Target, a histidine kinase sequence from Alphaproteobacteria: MIDWARIAELQQDIGAEDFAELTALFLEEVEGVLDTLSDTARPEALAEQFHFLKGSALNIGFRRLAELCALAEHVAISGQPCGAPIARLRKAYAESKALFLSSEGRRALAG

Starting design, an 85-residue minibinder: SKALRRNQRERRTLRRAVAAVKGVQGEPTQEDLEAIYEEAAGGYLAEAEEQGAGDETEQILDFLQFLYIIIRELLLIKRRRYRAQ

Predicted structure:
């Protein structure tokens, strides 16, 4: 689900205060793109959105989300329907966000 | 291993970029973003070439995109803090 070792490395390298604010910006941006996803959009537009989401998820260590974004990008490039991929992305994001913001997740980062 | 060397290369590059962002005087500008990114990306590419990472093209491009986004966002945070003083 989440690559906690990667997140800890990023927090160490960036600094805790900057990392906290960076993650807030990350969540806002990802949510904005997720809200605009439509299975009736052009395949090229969906592929670009999935590629952006993949890069954003890798940035913050949302490993499962990044994997699903890569699969969704492939589906879009292949011209196949993206409704199920979109639903899976939204669910994985919600689960990852909840875990990331939980007291247990915050303590892992504080470590 | 290749994966370990790549991770270390990425971390060194990120640390130097973060230090460069912190060293910006006054209100951050678009020129600061471009200068910091170009130096960090150039250093990363030089290290990757020295380490013989010719088969890591996709990973290199993914990291460079990540690096740009991080530098941009850190400068945006710094600019917002500057304007709030």
């Amino acid at each position: 689900m989440i690559d906690w070792a990667r997140i800890a490395e990023l927090q160490q390298d960036i600094g805790a205060e900057d990392f906290a604010e960076l993650t807030a910006l990350f969540l806002e941006e990802v949510e904005g793109v997720l809200d605009t996803l439509s299975d009736t959009a052009r395949p090229e537009a969906l592929a670009e959105q999935f590629h952006f989401l993949k890069g954003s998820a890798l940035n913050i260590g949302f490993r499962r989300l990044a994997e699903l974004c890569a699969l969704a990008e492939h589906v879009a490039i292949s011209g196949q329907p993206c409704g199920a991929p979109i639903a899976r992305l939204r669910k994985a994001y919600a689960e990852s966000k909840a875990l990331f913001l939980s007291s247990e997740g915050r303590r892992a980062l504080a470590g | 291993s290749k994966a370990l060397r790549r991770n270390q290369r990425e971390r060194r590059t990120l640390r130097r970029a973060v230090a460069a962002v912190k060293g910006v005087q006054g209100e951050p500008t678009q020129e600061d973003l471009e200068a910091i990114y170009e130096e960090a990306a150039g250093g990363y590419l030089a290290e990757a070439e020295e380490q013989g990472a010719g088969d890591e093209t996709e990973q290199i491009l993914d990291f460079l995109q990540f690096l740009y986004i991080i530098i941009r966002e850190l400068l945006l945070i710094k600019r917002r803090r500057y304007r709030a003083q």

The site was a helical surface of the target, where the acidic Glu9, Asp13, Glu17, Asp18, Glu21 and Glu29 lay among the nonpolar Leu10, Ile14, Leu22, Leu25, Phe26 and Phe52. The binder met it with its first and third helices. All structures and binding outcomes described here were computed, and none came from an assay. Each design was compared with the current lead, initially the starting sequence, and mutated positions always belong to the binder.

The first design combined Val18 to Gly with Ile77 to Phe, and was predicted to be strongly destabilizing for binding. Val18 had rested against target Ile14, and Ile77 against target Glu21, Leu22 and Leu25. The variant could not be placed reliably. Glycine removes a side chain and loosens a helix, while phenylalanine needs more room than isoleucine, so either could have been responsible.

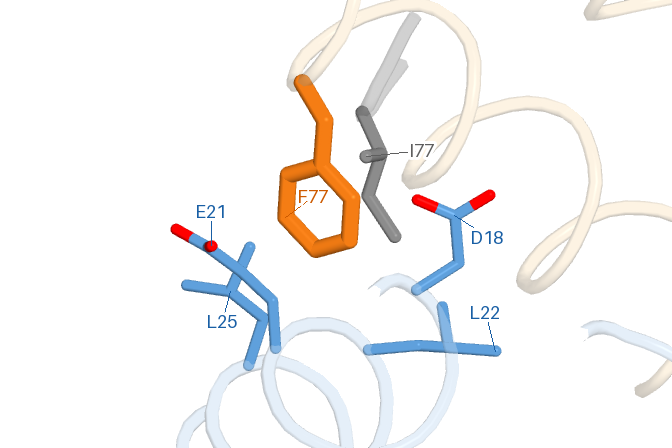
Ile77 to Phe beside target Asp18, Glu21, Leu22 and Leu25, with the old side chain gray, the new one orange and target residues blue. Throughout, dashed lines are the polar contacts of just the one model drawn; the text counts only contacts that most of the models share.

The binder bearing Phe66 to Met and Arg81 to Tyr was predicted to engage the target far less tightly than the current lead. Phe66 had contacted target Leu10 and Asn59, and Arg81 had formed salt bridges with target Glu17, Asp18 and Glu21. No dependable complex emerged. A rigid ring and a positive charge had been lost together, leaving their separate costs unknown.

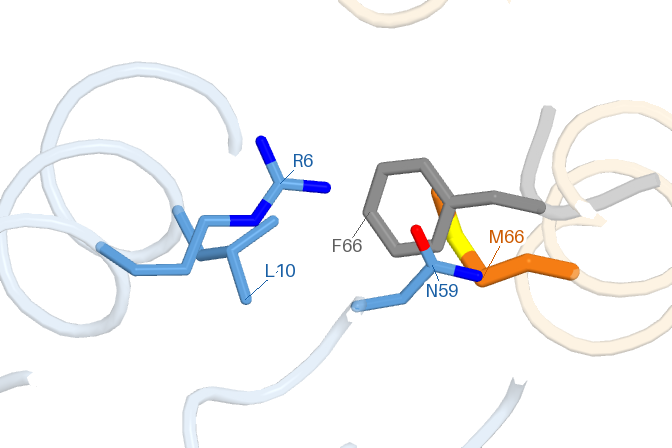
Phe66 to Met near target Arg6, Leu10 and Asn59.

Arg11 to Ile with Asp62 to Ser greatly weakened predicted binding and left the pose uncertain. Arg11 had paired with target Glu9 and Asp13 and hydrogen-bonded to target Gln12, none of which an isoleucine side chain can do. Asp62 had only grazed target Lys54, making the arginine the likelier loss.

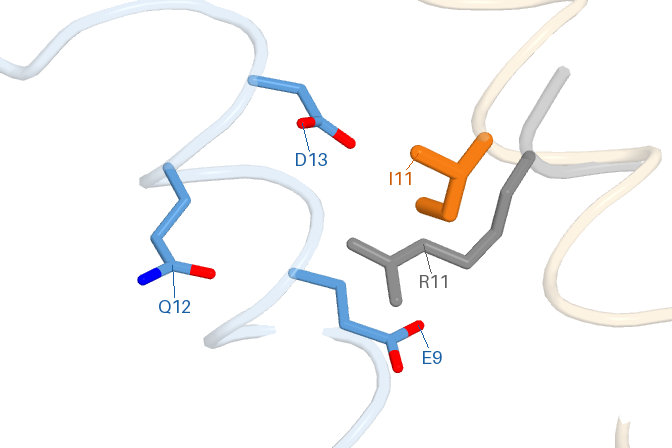
Arg11 to Ile near target Glu9, Gln12 and Asp13.

Changing Phe66 to Leu and Arg80 to His hurt predicted binding badly, again without a trustworthy pose. Arg80 had scarcely reached target Leu25, whereas Phe66 lay against target Leu10 and Asn59. Leucine, like methionine, is nonpolar but lacks a broad, flat face. The two results suggested a need for the ring, although neither tested it alone.

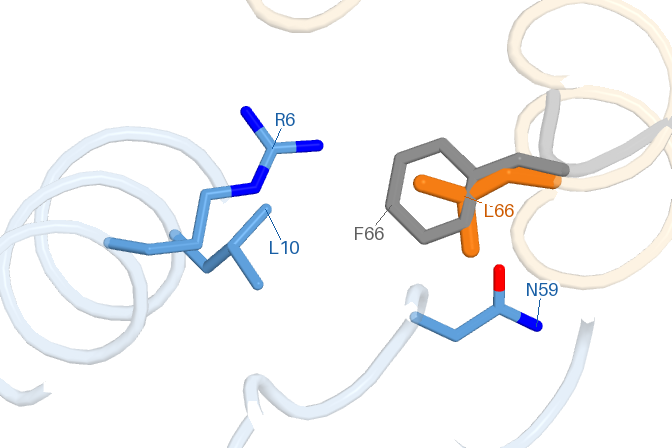
Phe66 to Leu, laid onto the earlier design's pose, near target Arg6, Leu10 and Asn59.

The effect of Arg11 to Asn with Arg72 to Lys was a large reduction in predicted binding. The complex was too uncertain to interpret. Lysine kept the charge at position 72, which had only brushed target Glu29. Asparagine, short and neutral, seemed a poorer substitute, being unable to form salt bridges with target Glu9 and Asp13.

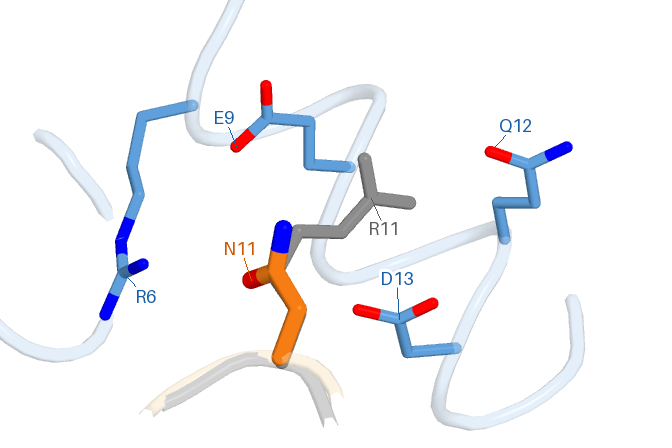
Arg11 to Asn, laid onto the earlier design's pose, near target Arg6, Glu9, Gln12 and Asp13.

A variant with Glu10 to Ser and Arg81 to Asp was computed to be destabilizing for binding. Ser10 lost the salt bridge to target Arg6. Asp81 gave up the links to target Glu17, Asp18 and Glu21 and instead placed a negative charge near Glu21. Attraction had probably turned to repulsion there.

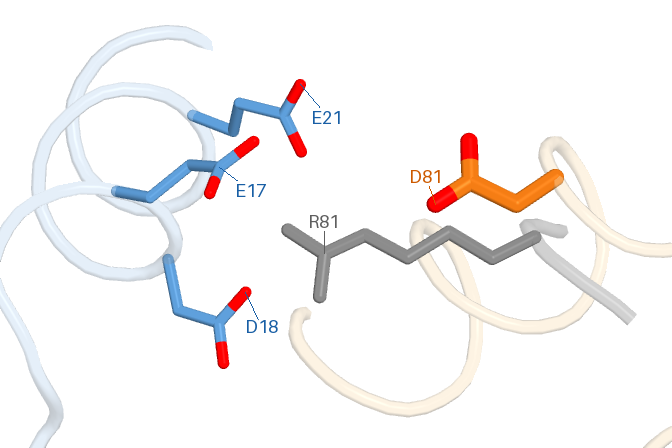
Arg81 to Asp near target Glu17, Asp18 and Glu21.

With Gln30 to Glu and Arg80 to Lys, the binder was predicted to hold the target more tightly, and it became the current lead. Position 30, on the second helix, made no persistent target contact in either form. Lys80 formed a salt bridge with target Glu21, where arginine had merely skimmed target Leu25. That pairing was the visible gain, although an indirect contribution from Glu30 remained possible.

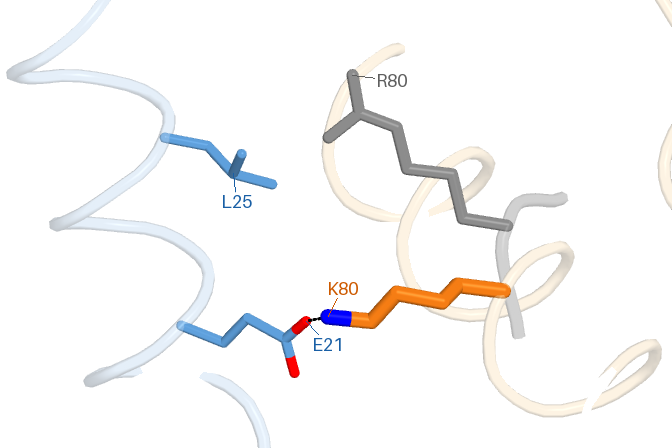
Arg80 to Lys near target Glu21 and Leu25.

Ile69 to Ala with Lys80 to Tyr sharply weakened predicted binding, and no reliable pose was found. In the current lead, Ile69 lay against target Phe26 and Phe52, and alanine was probably too small to cover those rings. Tyrosine also removed the charge that had paired with target Glu21, so the causes could not be separated.

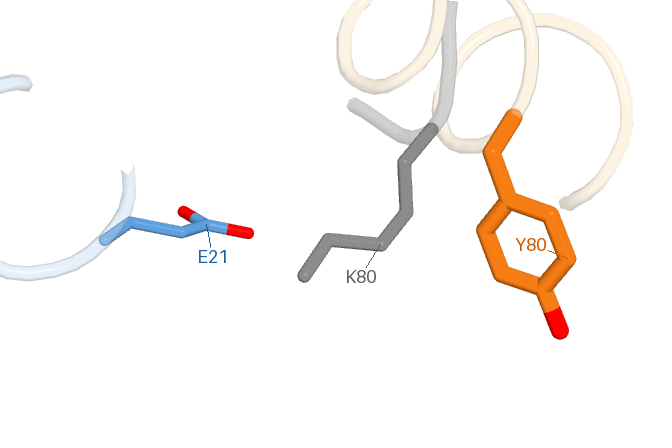
Lys80 to Tyr, laid onto the earlier design's pose, near target Glu21.

The Leu14 to Arg and Asp62 to His changes were about neutral for predicted binding and were not retained. Arg14 kept contact with target Asp13, added a salt bridge to it and reached target Leu10, but approached the like charge of target Arg6. His62 stayed against target Gly55 while losing a backbone hydrogen bond with target Asn59. Elsewhere, binder Ile70 gained contact with target Ile14, and binder Gln65 and Ile69 left target Phe52. Gains and losses apparently balanced.

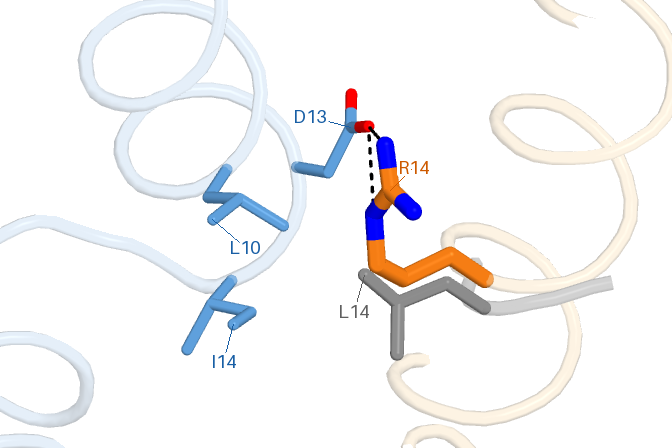
Leu14 to Arg near target Leu10, Asp13 and Ile14.

What Glu10 to Ile and Phe63 to Leu did was reduce predicted binding substantially. The salt bridge from position 10 to target Arg6 disappeared, as did the faint contact from position 63 to target Asn59. Binder Gln65 also came away from target Phe52. The lost charge pair may have mattered, but these modest changes did not fully explain so large a drop.

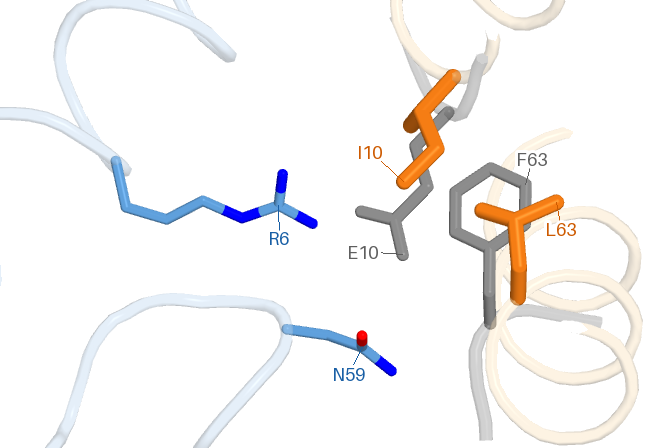
Glu10 to Ile and Phe63 to Leu near target Arg6 and Asn59.

The design with Tyr37 to Phe and Glu73 to Leu was predicted to be stabilizing for binding, and became the current lead, keeping Glu30 and Lys80. Position 37 had no lasting target contact before or after. Glu73 had lain against target Leu22 and Leu25, close to the like charge of target Glu29. Leu73 kept both leucine contacts, added target Phe26 and removed the charge conflict. Matching a nonpolar side chain to a nonpolar patch was the likely benefit, though the mutation was not tested alone.

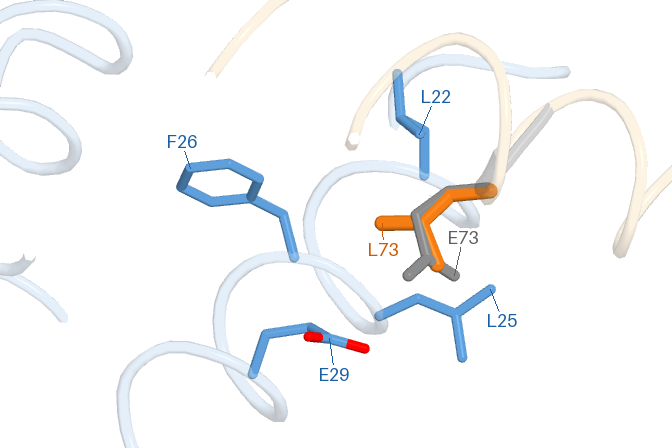
Glu73 to Leu near target Leu22, Leu25, Phe26 and Glu29.

A binder carrying Phe63 to Val and Arg81 to Leu was predicted to engage the target about as tightly as the current lead, which stayed in place. Neither new side chain held a target contact, so the salt bridges from position 81 to target Asp18 and Glu21 were gone. Binder Glu58 also parted from target Lys54, and binder Leu74 from target Asp18. Such pairings appeared dispensable here, perhaps because water competes well for exposed charges.

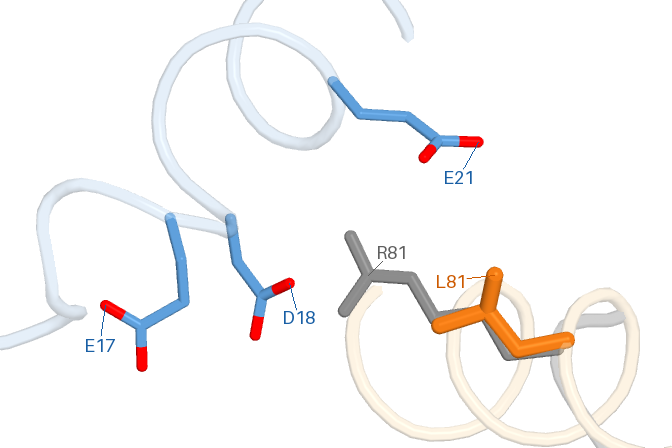
Arg81 to Leu near target Glu17, Asp18 and Glu21.

Arg11 to Leu with Asp62 to Glu weakened modelled binding severely. Leu11 still touched target Glu9 but lost the salt bridges to Glu9 and Asp13 and the hydrogen bond to target Gln12. Glu62 gave up a hydrogen bond to target His51 and contact with target Gly55. Binder Leu14 and Leu74 also lost contact with target Asp13 and Asp18, respectively. Each neutral replacement of Arg11 had now accompanied a large decline, suggesting that its charge mattered.

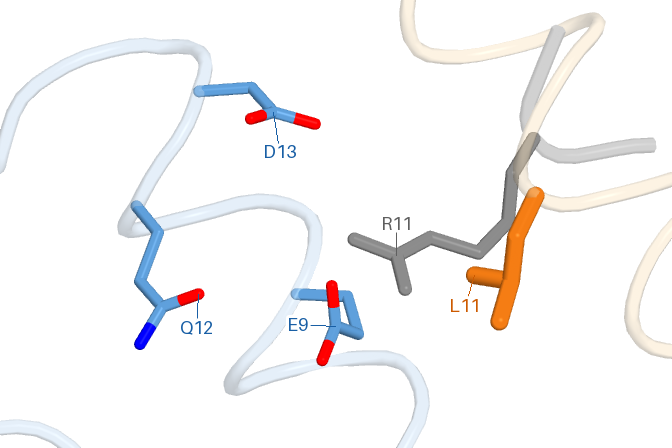
Arg11 to Leu near target Glu9, Gln12 and Asp13.

Changing Arg11 to Lys and Glu58 to Gln was roughly neutral for predicted binding, and the current lead was kept. Lys11 only grazed target Glu9 and Asp13. Gln58 stayed against target His51 and traded a salt bridge with target Lys54 for a hydrogen bond to that histidine. A nearby positive charge at position 11 may have sufficed without arginine's exact contacts, or Gln58 may have compensated.

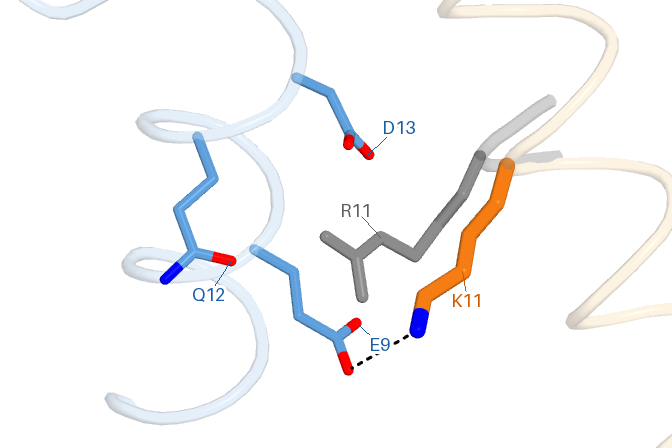
Arg11 to Lys near target Glu9, Gln12 and Asp13.

The effect of Asn7 to Leu with Arg81 to His was to leave predicted binding much as it was, and neither was adopted. Leu7 lost a hydrogen bond to target Glu9, while His81 replaced its salt bridges with a hydrogen bond to target Glu21. Binder Asp62 gained packing against target His51. The salt bridges from binder Glu10 to target Arg6 and binder Glu58 to target Lys54 lapsed, suggesting that neither was essential.

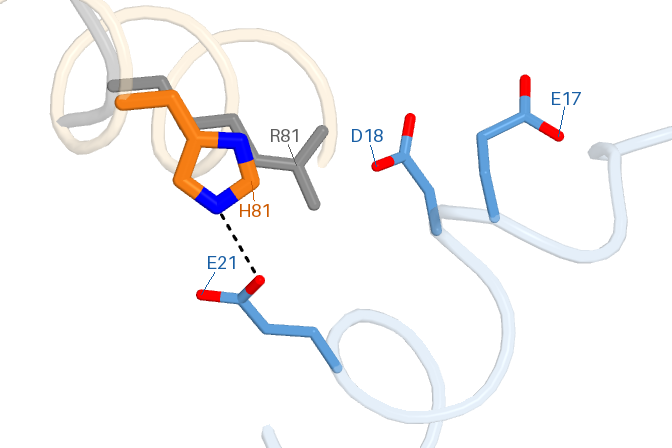
Arg81 to His near target Glu17, Asp18 and Glu21.

A variant pairing Arg11 to Lys with Lys22 to Met was computed to be highly destabilizing for binding. Lys11 kept only a salt bridge to target Glu9, and Met22 settled against target Ile14, which Lys22 had hardly reached. Despite some new contacts on the third helix, binder Leu14 and Arg15 lost packing against target Asp13, and binder Phe66 against target Leu10. Since Lys11 had been tolerated once, Met22 or the combination may have shifted the binder.

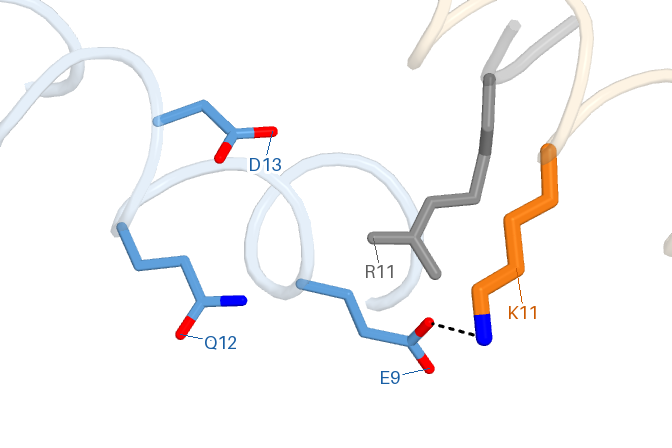
Arg11 to Lys near target Glu9, Gln12 and Asp13.

The binder bearing Arg11 to Lys and Lys22 to Tyr was predicted to engage the target far less tightly. Lys11 touched target Asp13 without a salt bridge. Tyr22 hydrogen-bonded to target Asp18 and the backbone of target Ile14, while binder Leu74 lost contact with Asp18. As with methionine, added contacts did not bring a better prediction. Removing a positive charge from this acidic neighborhood, while also altering position 11, may have cost more.

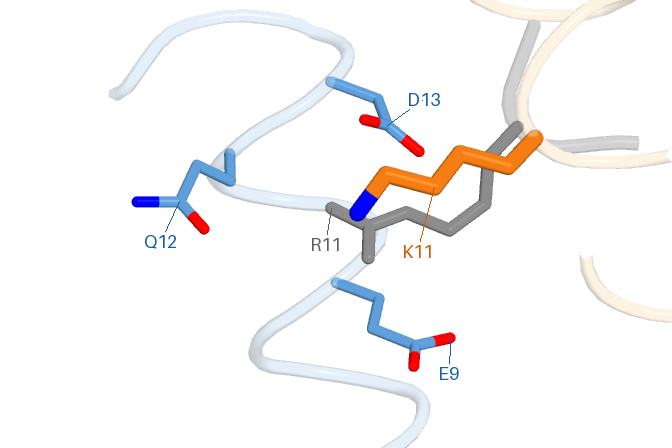
Arg11 to Lys near target Glu9, Gln12 and Asp13.

Leu76 to Phe with Lys80 to Glu left predicted binding essentially unchanged and was not carried forward. Phe76 lay more fully against target Leu25, and binder Asn7 gained a hydrogen bond to target Arg6. Glu80 lost the salt bridge to target Glu21 and made no stable contact. Either the gains offset that loss, or the bridge mattered little in this background.

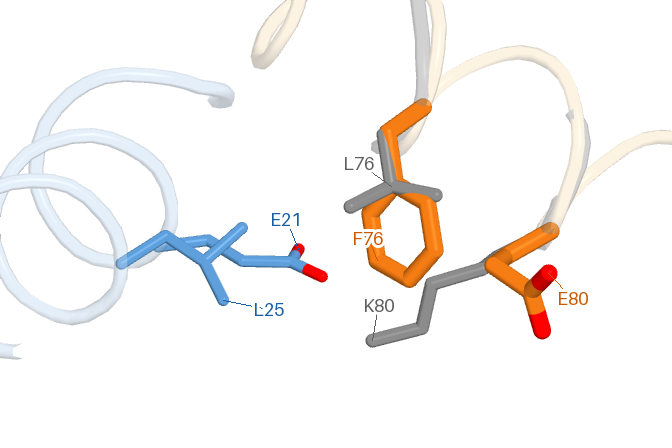
Leu76 to Phe and Lys80 to Glu near target Glu21 and Leu25.

The Leu74 to Met and Arg81 to Ile changes were about neutral for predicted binding, and the current lead stood. Met74 kept contact with target Leu22 but not Asp18, and Ile81 lost the salt bridges to target Asp18 and Glu21. Position 81 again seemed tolerant, while position 74 accepted another nonpolar side chain.

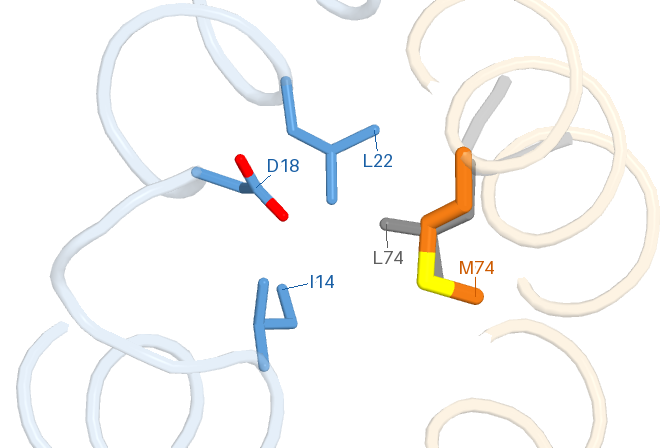
Leu74 to Met near target Ile14, Asp18 and Leu22.

The best design overall carried Gln30 to Glu, Tyr37 to Phe, Glu73 to Leu and Arg80 to Lys. Its predicted binding was far better than that of the start, and its interface was modelled with confidence.

Final design: SKALRRNQRERRTLRRAVAAVKGVQGEPTEEDLEAIFEEAAGGYLAEAEEQGAGDETEQILDFLQFLYIIIRLLLLIKRKRYRAQ

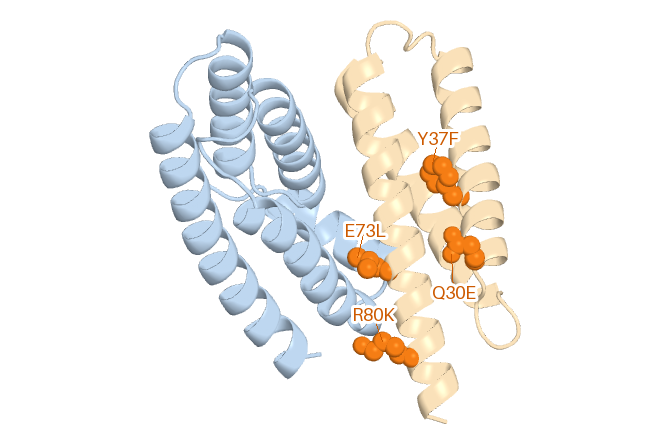
The final complex, with the target pale blue, the binder pale orange and side chains that differ from the start as orange spheres.

Taken together, the predictions favored a nonpolar face on the binder's third helix. Phe66, Ile69, Ile70, Leu73, Leu74 and Ile77 covered target Leu10, Leu22, Leu25, Phe26 and Phe52, with binder Leu14 and Val18 meeting target Ile14 from the first helix. The results pointed toward an aromatic ring at 66 and branched nonpolar side chains at 18, 69, 73 and 77, although mutations always came in pairs and individual roles remained inferences.

Around that face, the predictions favored positive charge toward the target's acids, especially binder Arg11 beside target Glu9 and Asp13, where binder Arg15 also reached Asp13. They also supported keeping Lys22 and, less firmly, Glu10. Binder Lys80 and Arg81 suited target Glu21 but proved replaceable once Leu73 was present. The features they argued against were a neutral residue at 11, a very small one at 18 or 69, extra bulk at 77, and an acid at 73 or 81 facing the target's own negative charges.